The starting design is a 112-residue nanobody modelled against a PemK/MazF family toxin from a Bacteroidota type II toxin-antitoxin system. All structures and binding outcomes here are computed, and none has been measured.

Target: MALYQQGDIVAVLFPFTDISQSKKRPAIVISNDLVNQTGDYLLIQITSQVKTDHLSIAIDQSDFIGSPLPLRSFVRIHKIFLLNESLISNRVTSLKPVFLTSLTTQLQKLIS

Starting nanobody: EVQLVESGGGLVQAGGSLRLSCVASGIGSSINDMAWYRQPPGNERDWVATILPGSTKYADSVKGRFTVSRDNAKNTLYLQMNSLEPEDTATYYCWDINFMIWGQGTLVTVSS

The two are predicted to dock like this:
Amino acid sequence: MALYQQGDIVAVLFPFTDISQSKKRPAIVISNDLVNQTGDYLLIQITSQVKTDHLSIAIDQSDFIGSPLPLRSFVRIHKIFLLNESLISNRVTSLKPVFLTSLTTQLQKLIS
Amino acid sequence: EVQLVESGGGLVQAGGSLRLSCVASGIGSSINDMAWYRQPPGNERDWVATILPGSTKYADSVKGRFTVSRDNAKNTLYLQMNSLEPEDTATYYCWDINFMIWGQGTLVTVSS
Repeated sequence: MALYQQGDIVAVLFPFTDISQSKKRPAIVISNDLVNQTGDYLLIQITSQVKTDHLSIAIDQSDFIGSPLPLRSFVRIHKIFLLNESLISNRVTSLKPVFLTSLTTQLQKLIS
Repeated sequence: EVQLVESGGGLVQAGGSLRLSCVASGIGSSINDMAWYRQPPGNERDWVATILPGSTKYADSVKGRFTVSRDNAKNTLYLQMNSLEPEDTATYYCWDINFMIWGQGTLVTVSS
């Protein structure tokens, strides 16, 4: 069984910042079980920084299943990356399937 | 490495008050960007409050009754809880935003 599933928000240590190696950043698992069973995950970056480049989707408090993130958060829809489970420290919370469908639709526009 | 230890929980009657503490240890300014969460028995963790430099935000359910403060010299985050209600019964956790870690939690039971 995969450690994480599509829609999970996970804490990742690498590779996002020039800040201390001990700091972590949130990311969304966007890959399904086909990928996740390998122990590798396709992830997308979350930030609390407001950007004006039209590549951010806001996450509302109603979009979470369980604990919301403590800061107003945005998905950076172009910041997709792959990590092995060994670089993911833990699951933090999860997002509703409706939000993931909307996110997937926006991702498709970036490569079509 | 940042570690978080909550304390100050216990049994209190409705209408009463408690002050919770969260002692942070480790490197950096870990108590500048912090949050409180709570997990009622049999439920998901709910966000309670976030404290940032110059900004404090509260969930609607606790606004006006709970106050977050910090003592940077002691690396300690506080949650002052007043006018407690039975629905405030939960295990309370502090959360470090930068290191994305939970404390062990401290149980608050509010009896009617």

Numbering runs sequentially along each chain, not by an antibody scheme. The nanobody meets the target's G66–L71 loop largely through its framework: Y37, E44, R45 and W47 lie along it, joined by T50 and L52 of CDR2 and W95 and I97 of CDR3. Further along CDR3, N98 and F99 meet the target's S22–K24 stretch, while M100 rests against target A11, K24, R25, P26 and V92.

What does A35S do in CDR1? It underperforms the starting design in silico. Alanine only grazes target P70, and with serine the complex has no reliable pose. A hydroxyl may be poorly suited to a spot beside a nonpolar proline ring.

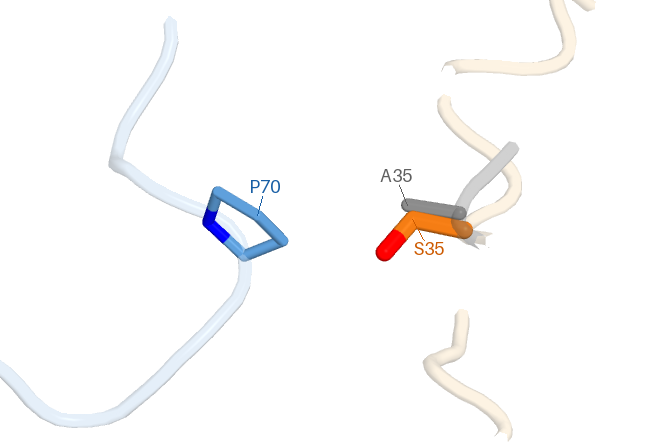
A35S beside target P70, with the old side chain gray, the new one orange and target residues blue. Each close-up shows one of several predicted models, with close polar atoms joined by dashes; some don't hold up in repeat predictions, and the text doesn't count them.

And A35L, at the same position? Predicted affinity decreases sharply, and the model cannot place this binder with confidence. Leucine is nonpolar but much bigger than alanine, so room near target P70 is probably limited.

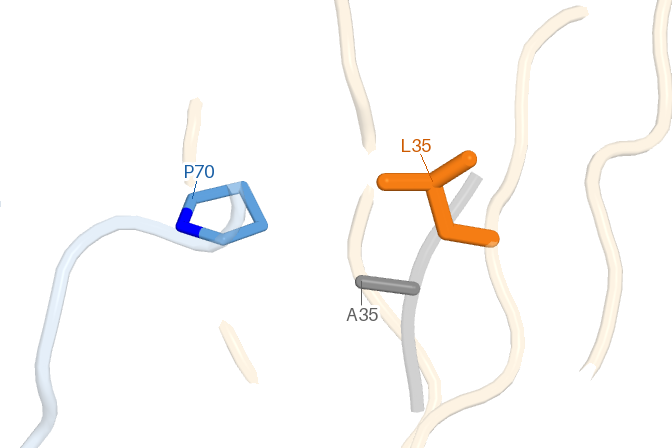
A35L beside target P70.

How does M100E fare in CDR3? It is predicted to destabilize the complex severely. Methionine fits against five target residues, including nonpolar A11, P26 and V92, whereas glutamate yields no trustworthy pose. Burying a charge there likely costs more than nearby target K24 and R25 can repay.

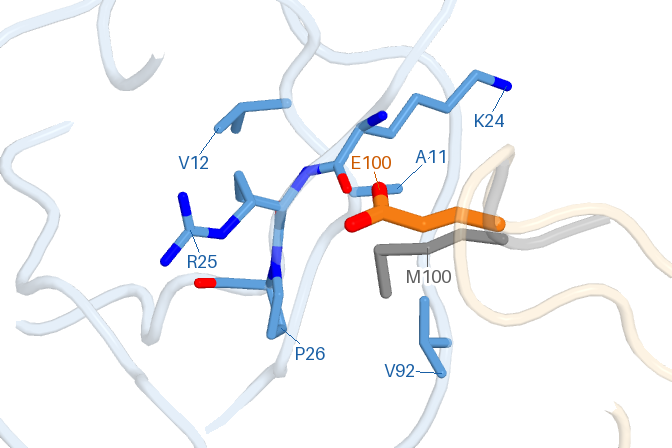
M100E, laid onto the earlier pose, with target A11, K24, R25, P26 and V92.

What happens with A35L+I97Q+N98G? The design comes out behind in the prediction. It repeats the leucine at 35, makes I97 polar where it lay against target P70 and L71, and removes the side chain that met target K23. The pose is uncertain, and the blame cannot be apportioned.

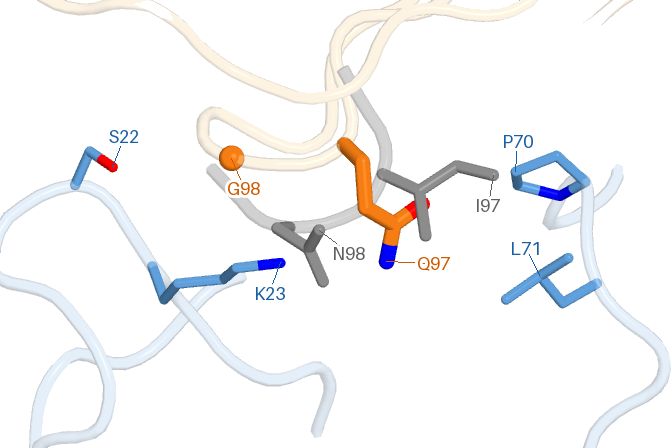
N98G and I97Q with target S22, K23, P70 and L71.

What about N98Q? Predicted binding is essentially unchanged. Glutamine keeps the backbone-to-backbone hydrogen bond with target K24 but no longer leans on K23, while the binder's F99 picks up target Q21. These shifts may cancel, and the starting design remains the current lead.

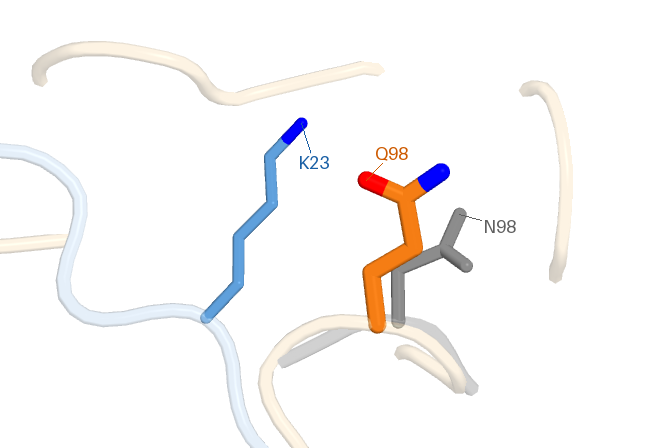
N98Q beside target K23.

What follows from D33R in CDR1? It outperforms the starting design by a wide margin in silico and becomes the current lead. Aspartate has no steady contact with the target, and arginine merely brushes target L71. The charge reversal may matter, but the contacts do not explain so large a gain.

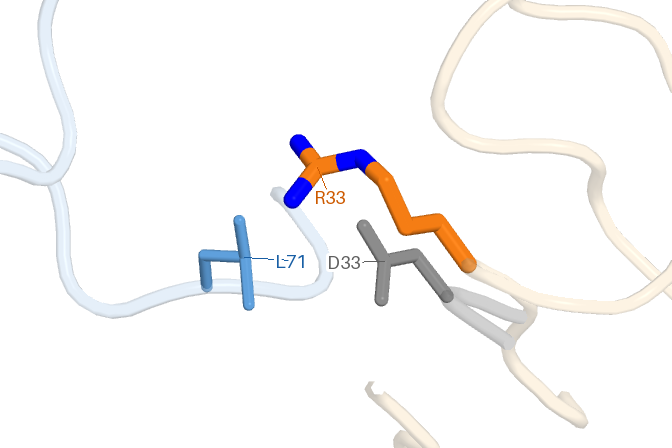
D33R near target L71.

How does N98D compare with the current lead? Predicted affinity increases, and the edit is carried forward. Aspartate is about the size of asparagine and keeps both the packing on target K23 and the backbone bond to K24. Its negative charge plausibly complements these two lysines.

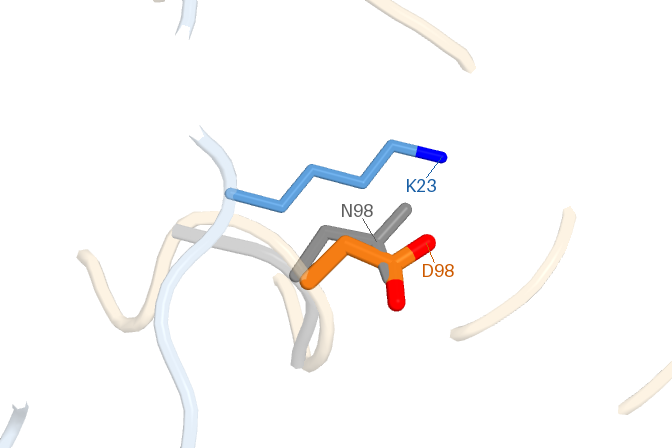
N98D beside target K23.

What does F99W do next door? It is predicted to impair binding. In the current lead, phenylalanine lies against target K23, but tryptophan meets Q21 and S22 instead. The larger ring system apparently cannot take the same seat.

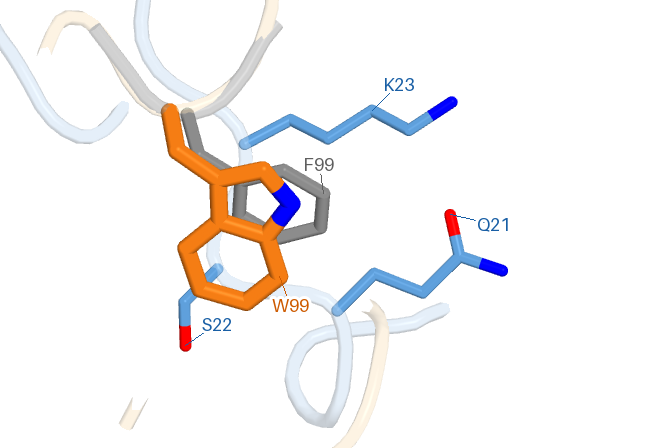
F99W with target Q21, S22 and K23.

And F99Y? The prediction puts it level with the current lead, so it is not adopted here. Tyrosine trades contact with target K23 for S22, and its backbone forms a hydrogen bond to K24, seemingly an even exchange.

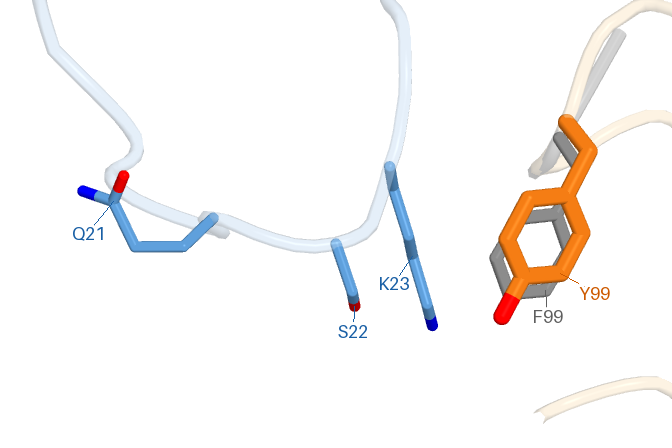
F99Y with target Q21, S22 and K23.

How does D98G fare? It comes out far behind in the prediction. The backbone bond to target K24 survives, but the charge and the packing on K23 are gone. Since glutamine lost that packing without penalty, the missing charge and glycine's extra flexibility are likelier causes.

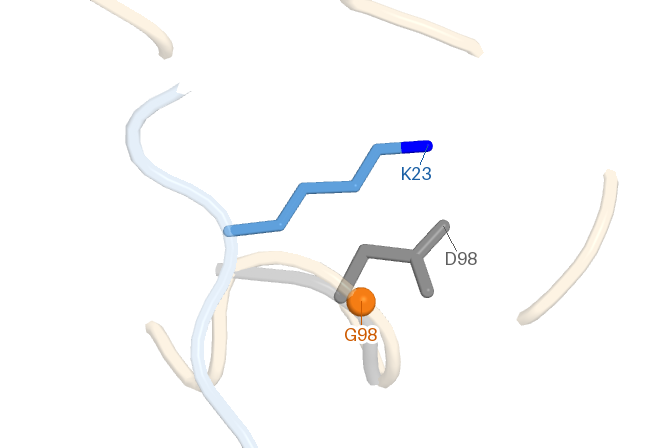
D98G beside target K23.

What happens with I31V+L52V+F99Y? The combination is predicted to stabilize the complex and becomes the current lead. Position 31 in CDR1 has no steady target contact either way. The shorter V52 only grazes target L71, which the binder's T50 now presses against. Y99 touches both target S22 and K23 and makes its backbone bond to K24. F99Y alone was neutral, so the gain may need the other edits, but none can be singled out.

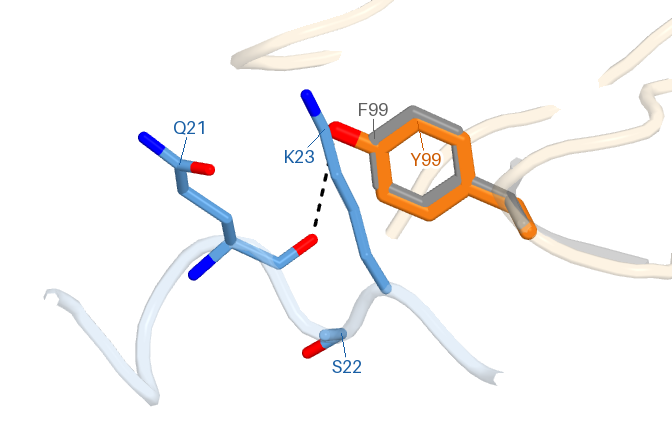
F99Y, one of the combined edits, with target Q21, S22 and K23.

What does T50L do in CDR2? Predicted affinity decreases steeply. Threonine hydrogen-bonds to the backbone of target P70 and sits against P70 and L71, while leucine keeps only the L71 contact. The binder's A35 now reaches P70, but that apparently cannot replace a small polar anchor.

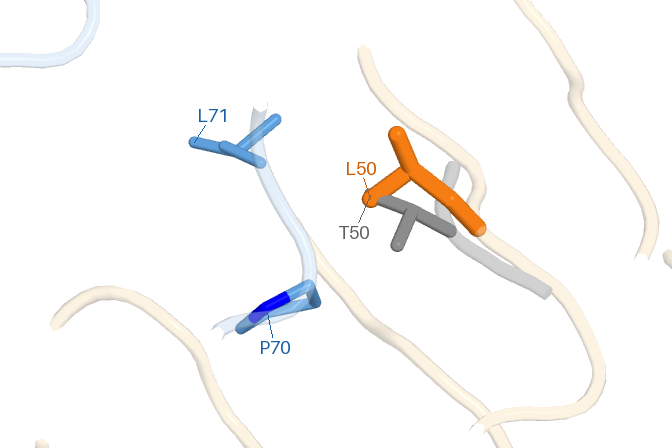
T50L with target P70 and L71.

How about V52L+K57D+Y99H? The design underperforms the current lead in silico. L52 regains contact with target L71, while the binder's T50 loses its packing on P70 and L71. Position 57 in CDR2 makes no steady target contact with either charge. H99 keeps target S22 and bonds to the backbone of Q21, but gives up K23 and K24. Any of these changes could contribute.

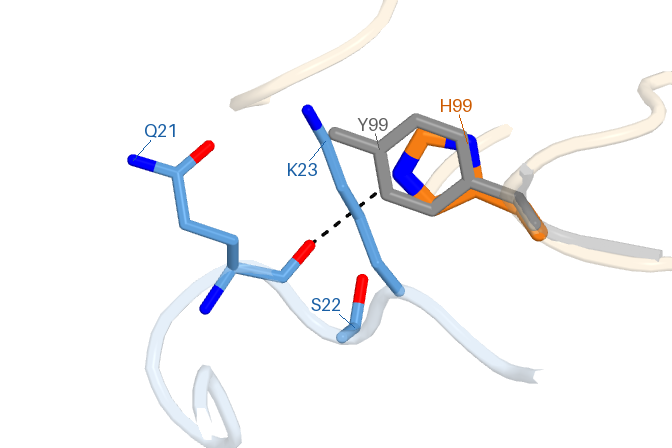
Y99H with target Q21, S22 and K23.

What does Y99K do? It is predicted to impair binding. Tyrosine's packing on target S22 and K23 and its bond to K24 give way to glancing contacts with Q21 and K24. A flexible, positive side chain probably makes a poor partner for this lysine-rich stretch.

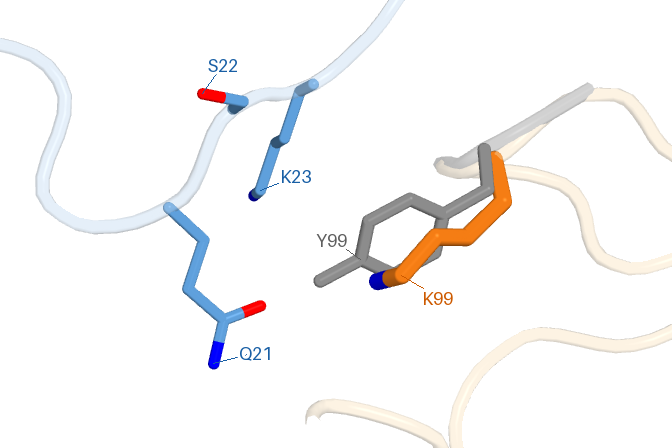
Y99K with target Q21, S22 and K23.

And D98Y? It falls far behind in the prediction. Tyrosine retains the contacts with target K23 and K24, and the binder's Y37 gains packing on target P68. However, W47 loses target P70 and Y99 loses target K23. The ring likely disturbs the wider fit, besides removing the negative charge.

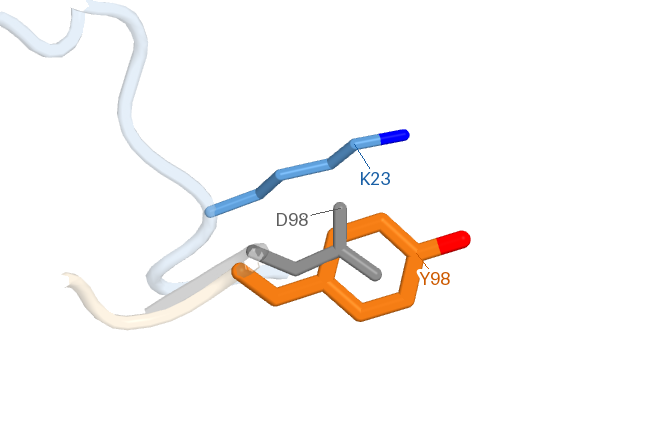
D98Y beside target K23.

How does I101Y fare in CDR3? Predicted affinity decreases. Isoleucine just brushes target K24, and tyrosine makes no steady target contact. So faint a contact hardly explains the loss, which might instead involve the shape of CDR3.

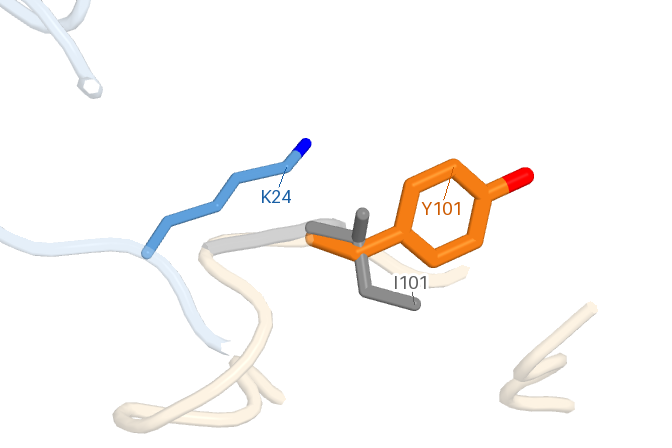
I101Y near target K24.

What follows from M100W? It is predicted to destabilize the complex greatly. Tryptophan keeps target A11, K24, P26 and V92, swaps R25 for L69 and adds a hydrogen bond to the K24 backbone. Meanwhile the binder's W47 loses target P70. The rigid ring may shift the binder where flexible methionine adapts, so an added bond need not mean a better fit.

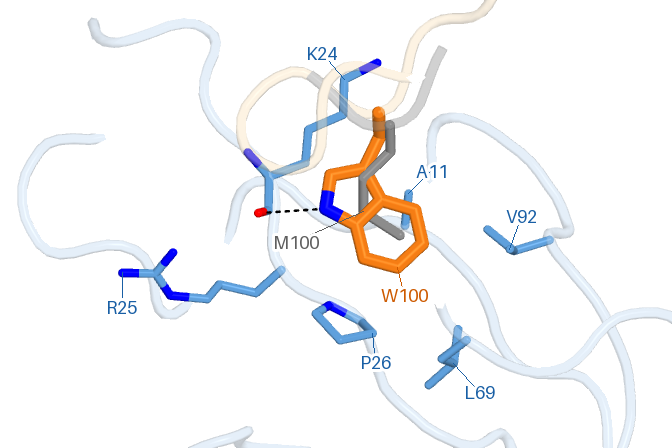
M100W with target A11, K24, R25, P26, L69 and V92.

What happens with V52F+D98W+M100Q? The design underperforms badly in silico, and no dependable pose emerges. It adds bulk near target L71, replaces the aspartate beside K23 with a large ring, and puts a polar amide in methionine's largely nonpolar site. The last two echo earlier losses, though the individual effects cannot be separated.

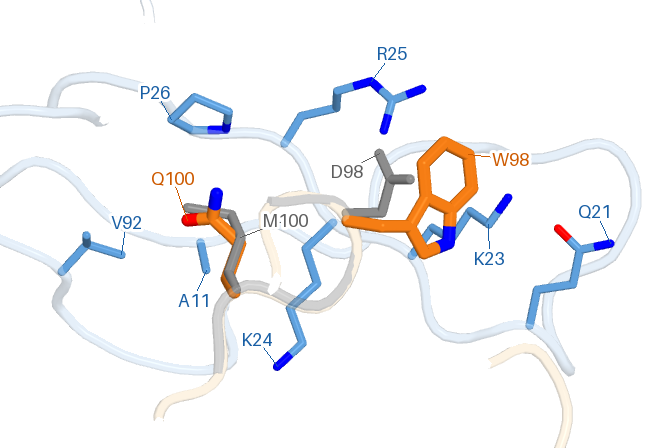
M100Q and D98W, laid onto the earlier pose, with target residues including A11, K23, K24, P26 and V92.

The best design overall carries I31V+D33R+L52V+N98D+F99Y. It comes out far ahead of the start in the prediction, with a confidently modelled interface.

Final nanobody: EVQLVESGGGLVQAGGSLRLSCVASGIGSSVNRMAWYRQPPGNERDWVATIVPGSTKYADSVKGRFTVSRDNAKNTLYLQMNSLEPEDTATYYCWDIDYMIWGQGTLVTVSS

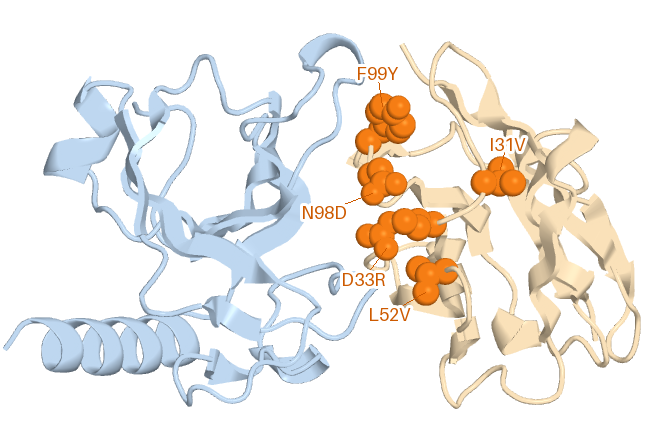
The final complex, with the target pale blue, the binder pale orange and side chains that differ from the start as orange spheres.

The predictions favor a binder that holds two parts of this target. Along the target's G66–L71 loop, the binder's Y37, W47, W95 and I97 supply aromatic or aliphatic surface around P68, P70 and L71, with E44 against G66 and hydrogen bonds from Y37 and R45. Most of these were never varied. Here the predictions prefer threonine at binder position 50 for its bond to the target P70 backbone, alanine at 35, and arginine over aspartate at 33, though the reason for that last preference is unclear.

At the target's S22–P26 stretch, they favor a short acidic side chain at binder position 98, phenylalanine or tyrosine at 99, and slender, nonpolar methionine at 100, reaching to target A11 and V92. They argue against serine or leucine at 35, leucine at 50, glycine or a bulky ring at 98, lysine or tryptophan at 99, glutamate or tryptophan at 100, and tyrosine at 101.